The target is a bacterial outer membrane protein beta-barrel domain-containing protein.

Target sequence: MNKIFSKASLMATLMTLTTLASAPVMAHSHDTHEDPGMNFSMGLVSDTFFGFAPYVNGSYDLDETKDLTVYGIFWSGGTGQGWGNWAEFGGGVNFDLGDGITLNPQLGFTSGNLLSSSANGPAEMGDGIVPNFTLNVNQEKLEAQVYAGYYAPLRDEGTTSSFLHYWASAGYKFNKLVSAGGHFEHLHGGQQGNRDDVYMWAGPYVQFTDSKGRGFFRVAGGVDLEDTLGNDTFYKMTFGLNF

Starting minibinder sequence: NEKEEERAMTRFMYAFMISYLRFLIEEERKKGNIGIQERLLLLLLRAIERQVELFEEEVEAEDAEEEEE

None of these binders was made or assayed, so every structure and effect on binding is a computed prediction.

Step 1, M13V+A47L, was predicted to bind much more weakly than the starting design. On the binder's first helix, M13 had lain against target F208, D210 and G215 to F217, while A47 on the second helix only grazed target L241. The variant could not be placed reliably. Valine shortened one side chain and leucine enlarged the other, and either might have spoiled the fit.

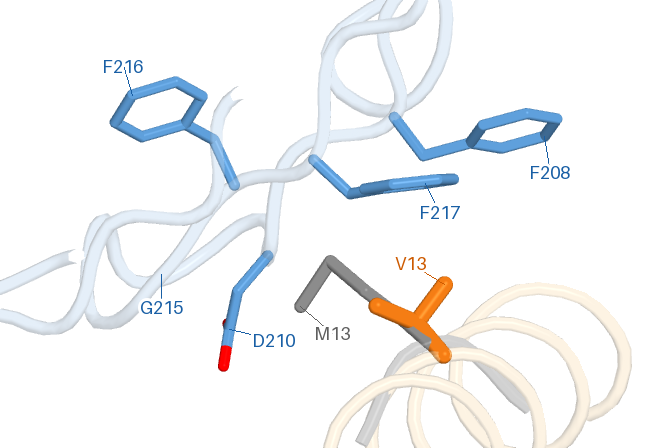
M13V is overlaid on the earlier pose near target F208, D210 and F217, with the old side chain gray, the new one orange and target residues blue. The close-ups each come from a single predicted structure, whose polar contacts are dashed; the description keeps to bonds found in a majority of the models.

With Y20F in step 2, predicted binding was sharply reduced. Binder Y20 had packed against target L44, S46, M237 and F239 and hydrogen-bonded to S46. Phenylalanine lacks only the hydroxyl, yet no dependable pose emerged, suggesting that this polar group helped locate the first helix.

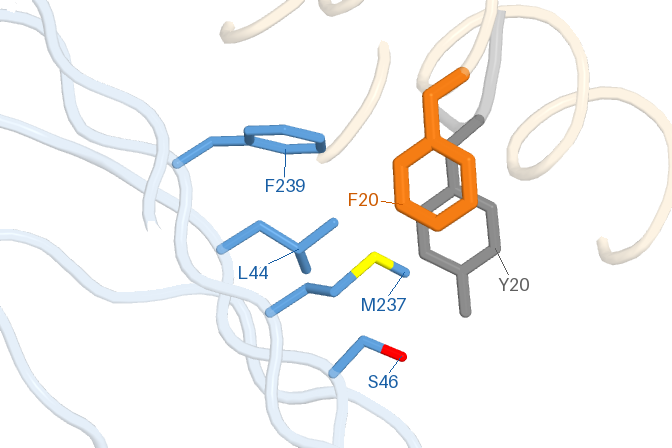
Y20F is shown with target L44, S46, M237 and F239.

Step 3 made F16Y+L24F and was predicted to bind far more weakly. Binder F16 had rested on target F217 and F239, and binder L24 on target F52. An added hydroxyl might have been unwelcome among those rings, or the larger residue at 24 might have crowded F52, but the uncertain structure could not distinguish these possibilities.

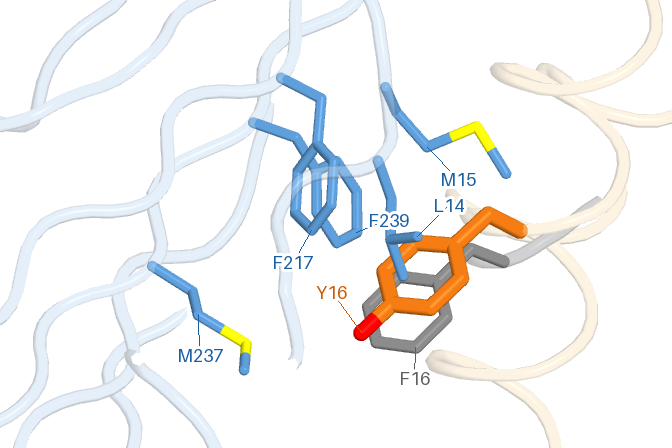
F16Y is shown near target F217, M237 and F239.

Y20F+R39K, in step 4, reduced predicted binding. It again removed the hydroxyl that bonded to target S46, and also shortened binder R39, which had leaned on target P54 and F74. The pose was unresolved. The drop was smaller than with Y20F alone, so there was no sign that lysine added to the damage.

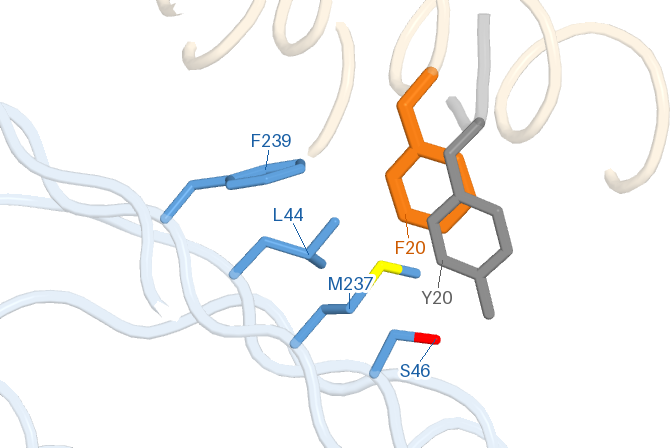
Y20F is shown beside target L44, S46, M237 and F239.

In step 5, Y14W was predicted to bind much more weakly. Binder Y14 had hydrogen-bonded to target D210 and packed against target L241. Tryptophan left no trustworthy arrangement, perhaps because its double ring was too bulky for this spot.

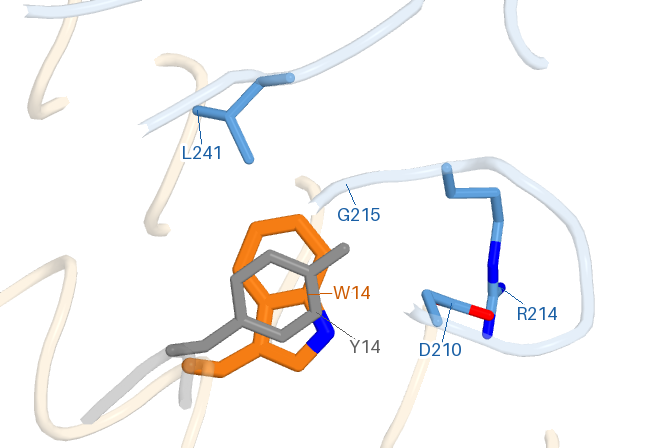
Y14W is overlaid on the earlier pose near target D210 and L241.

Predicted binding was reduced by I36F+L40Y in step 6. Both original residues, a turn apart on the binder's second helix, had touched target F52. Aromatic rings can stack on phenylalanine, but two larger side chains may have needed more room than was available, and the binder found no convincing position.

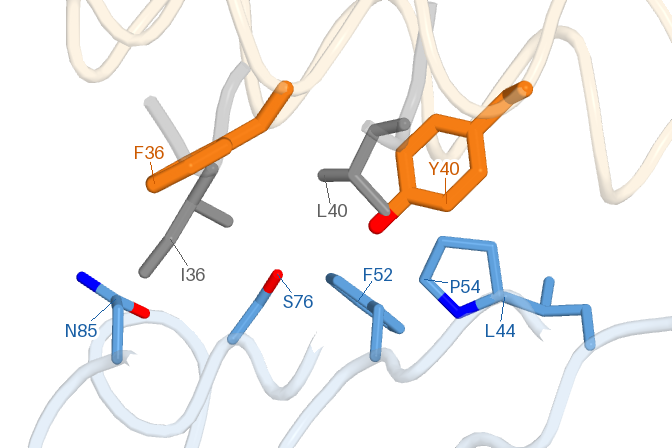
I36F+L40Y is shown near target L44, F52 and P54.

Step 7, E53S, was predicted to bind more weakly. Binder E53 had only brushed target R214, so its direct contacts did not explain the loss of a well-defined pose. Removing a negative charge near that arginine, or lowering helix propensity with serine, might have contributed.

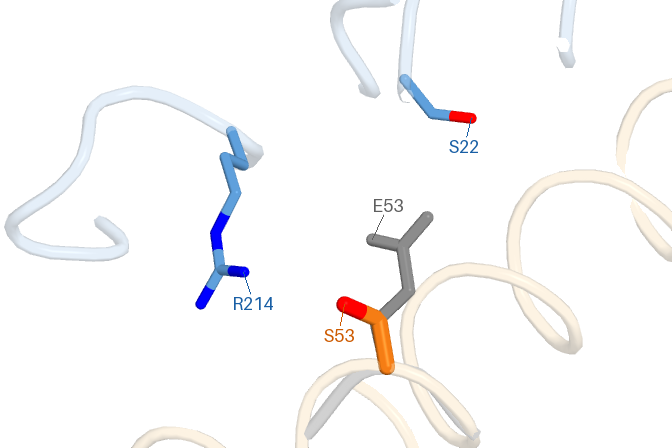
E53S is overlaid on the earlier pose near target R214.

E38I+L40A greatly reduced predicted binding in step 8, and left the binder's placement in doubt. Binder E38 had made no lasting contact, whereas binder L40 had packed against target F52. Alanine plausibly gave up that hydrophobic contact, although the added isoleucine could also have mattered.

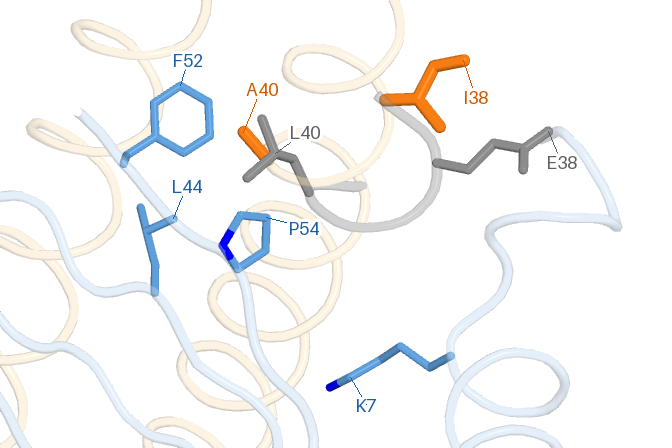
E38I+L40A is shown with target L44, F52 and P54.

Step 9 introduced Y20L, which was predicted to bind far more weakly. Leucine offered neither the ring that had lain against target M237 and F239 nor the hydroxyl that had reached target S46, and no reliable complex resulted. Together with Y20F, this suggested that hydrophobicity alone was insufficient here in the starting pose.

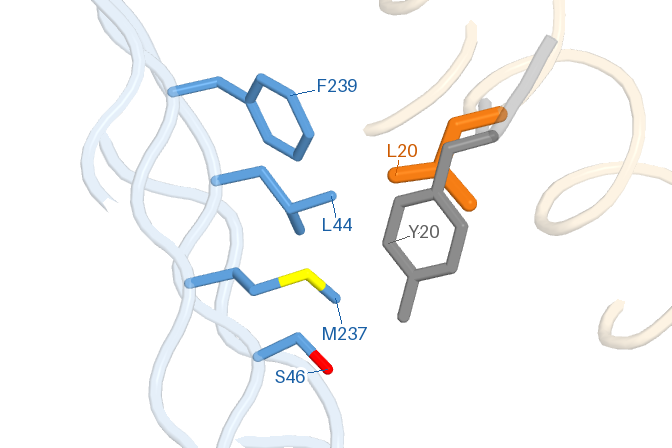
Y20L is shown among target L44, S46, M237 and F239.

For L43I, in step 10, predicted binding was reduced. Binder L43 had sat over target M42, G43 and L44, where the glycine lets a side chain approach the strand closely. Isoleucine is the same size but branches nearer the backbone, which may have fitted less well. Its own contacts could not be established.

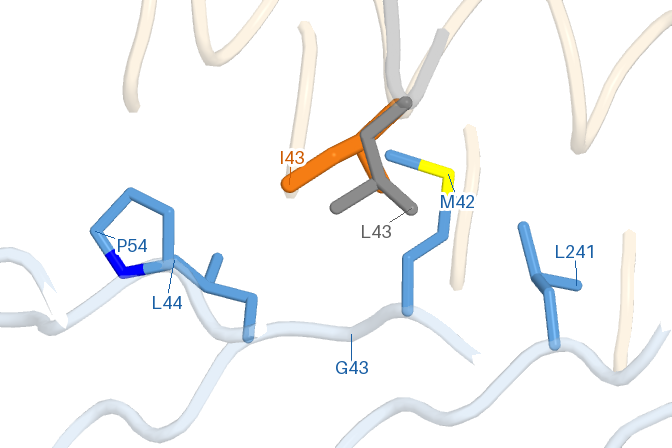
L43I is shown against target M42, G43 and L44.

M17W was predicted to bind more weakly in step 11. The flexible binder M17 had packed against target F239 and L241. A broad, rigid tryptophan probably adapted less easily to that surface, though the modelled complex was too uncertain to show it.

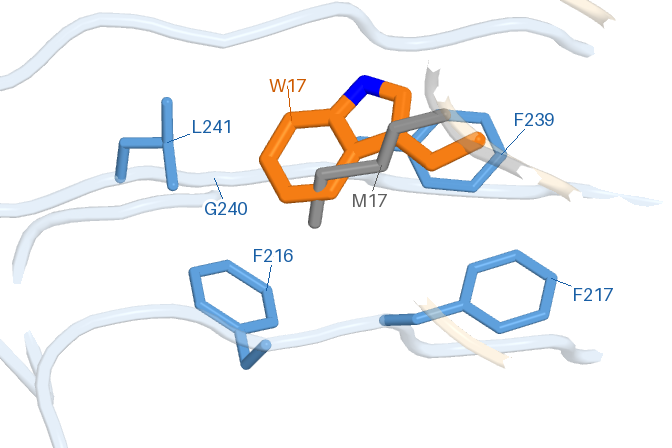
M17W is shown near target F217, F239 and L241.

Step 12 combined M13F+E49S, and predicted binding was strongly reduced, with no settled pose. Binder E49 had no persistent target partner, while binder M13 had occupied the patch around target F208 and F217. A ring might have overfilled that patch, but the serine's effect could not be separated out.

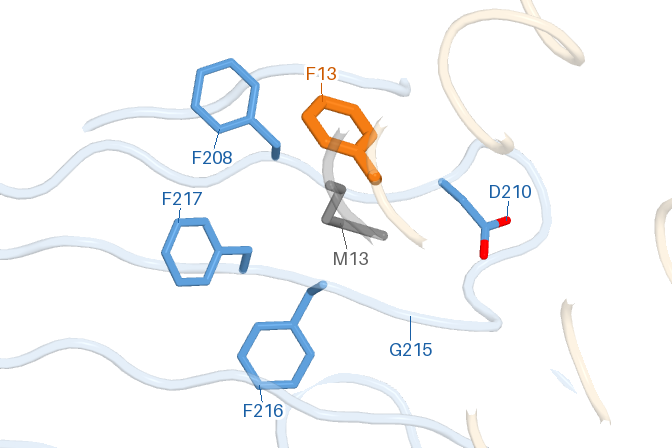
M13F is shown with target F208, D210, G215, F216 and F217.

With M13I in step 13, predicted binding was improved. Binder I13 kept methionine's contacts with target F208 and D210, added T209, and no longer reached G215 to F217. Nearby, binder E6 gained a salt bridge to target K176 and a contact with S211, and binder F12 met target F208. The compact, branched side chain may have let this end of the helix settle better. This design replaced the starting one as the running best.

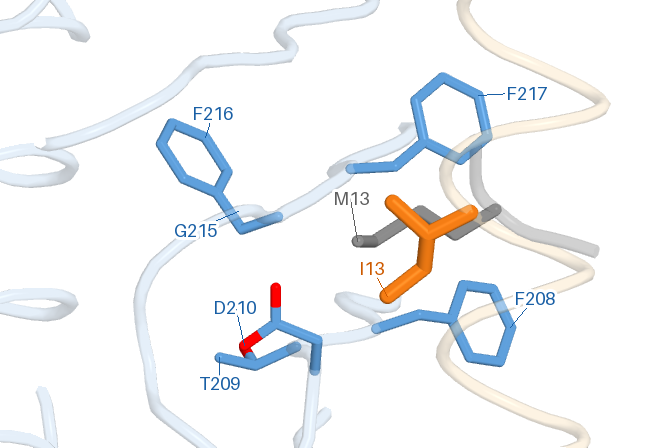
M13I is shown beside target F208, T209 and D210.

Step 14 added Y14Q and was predicted to bind much more tightly than the running best. Binder Y14 had hydrogen-bonded to target D210 and packed against D210 and L241, yet glutamine held no consistent contact. Instead, the binder shifted. Its E6 hydrogen-bonded to target S211, its T10 met target D210, and its I13 reached target G215. On the second helix, I36 and L40 left target F52, and R39 left target F74.

Considered alongside Y14W, this suggested that a large ring at position 14 obstructed a better overall fit. A residue can make a respectable hydrogen bond and still be worth replacing. Y14Q was carried forward with M13I.

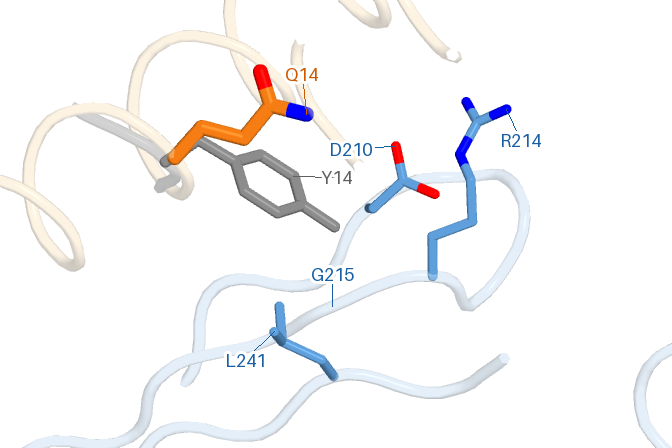
Y14Q is shown near target D210, R214, G215 and L241.

L41A+A47S improved predicted binding in step 15. Binder position 41 still touched target F52 as alanine, while position 47 moved from target M42 to F243. On the first helix, T10 gained hydrogen bonds to target S211, including its backbone, and M17 gained target F217. Meanwhile, binder E6 lost target S211 and binder M9 lost target F208. Small side chains may have allowed a slight reseating, but neither substitution could be credited alone. Both joined the running best.

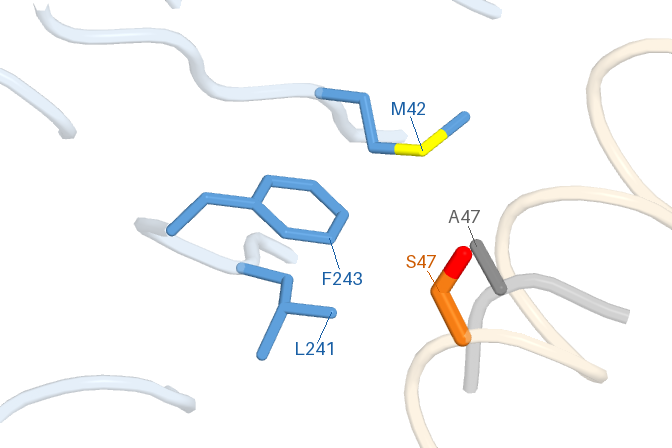
A47S is shown with target M42, L241 and F243.

In step 16, I36M was predicted to bind far more weakly than the running best. Binder I36 had by then come to rest on target F74. Methionine is also hydrophobic but longer and more flexible, and the lack of a credible pose hinted that isoleucine's shape mattered. The substitution was not kept.

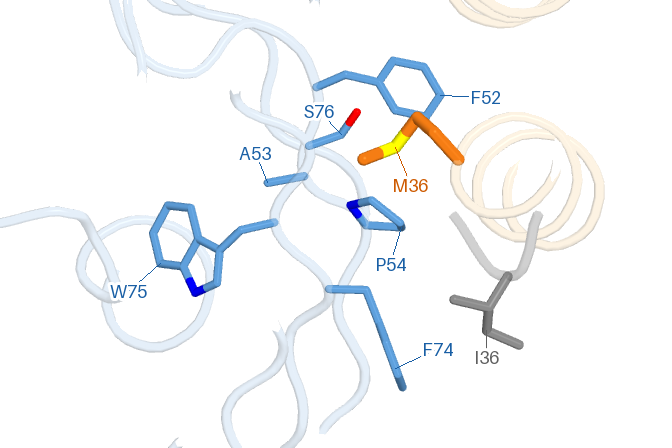
I36M is overlaid on the earlier pose near target F52, P54 and F74.

Step 17, I13M+M17I, greatly reduced predicted binding. Binder I13 had packed against target F208, T209 and F217, and binder M17 against target G215 to F217 and F239. Swapping them preserved the composition but left the pose undetermined. The swap undid an earlier gain and put a shorter, branched residue where methionine had stretched across the strands, so either change could have hurt.

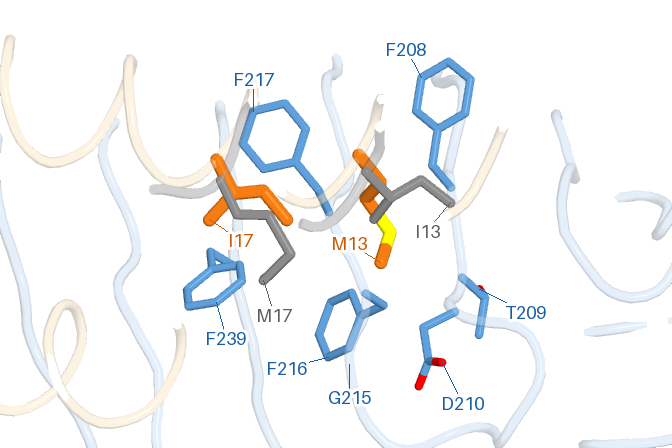
I13M+M17I is shown with target F208, T209, F217 and F239.

The best design overall came from step 15 and carried M13I+Y14Q+L41A+A47S. It was predicted to bind much more tightly than the starting design, with a confidently modelled interface.

Final sequence: NEKEEERAMTRFIQAFMISYLRFLIEEERKKGNIGIQERLALLLLRSIERQVELFEEEVEAEDAEEEEE

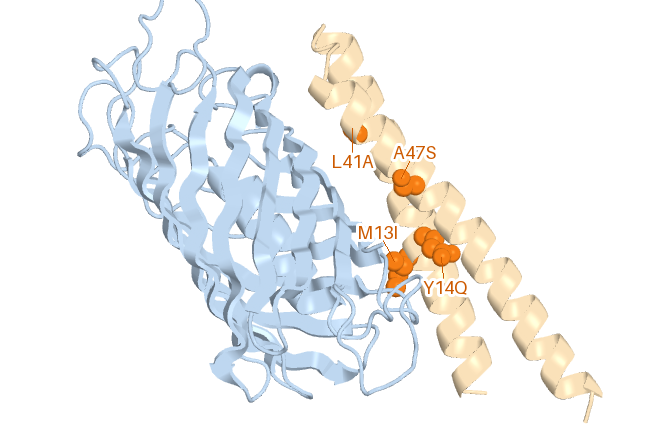
The final complex is shown with the target pale blue, the binder pale orange and the side chains that differ from the start as orange spheres.

The predictions favored a binder that covered the target's hydrophobic strands with closely fitted side chains. On the first helix, that meant isoleucine at 13 against target F208 and F217, flexible methionine at 17 against target G215 to F217 and F239, and aromatic F16 and Y20 against target M237. Tyrosine was preferred at 20 in the starting pose, although its hydrogen bond to target S46 was absent from the final one. On the second helix, isoleucine at 36 suited target F74 and leucine at 43 suited target M42. Binder L40 covered target P54 and F74, and small residues at 41 and 47 were favored as a pair.

Polar contacts bordered this core, though most were never tested by substitution. Binder T10 hydrogen-bonded to target S211, E28 to target S76, Q37 to the backbone of target W75, and Q51 to target R214. The binder's acidic E6, E58 and E62 paired with target K176, R214 and K212, respectively.

The predictions favored glutamine over a large aromatic at binder position 14, and argued against tryptophan at 17 or treating similar hydrophobic residues as interchangeable. Every variant that introduced a larger aromatic side chain fared worse, while the largest predicted gain came from removing a ring, after which the binder settled into a new position.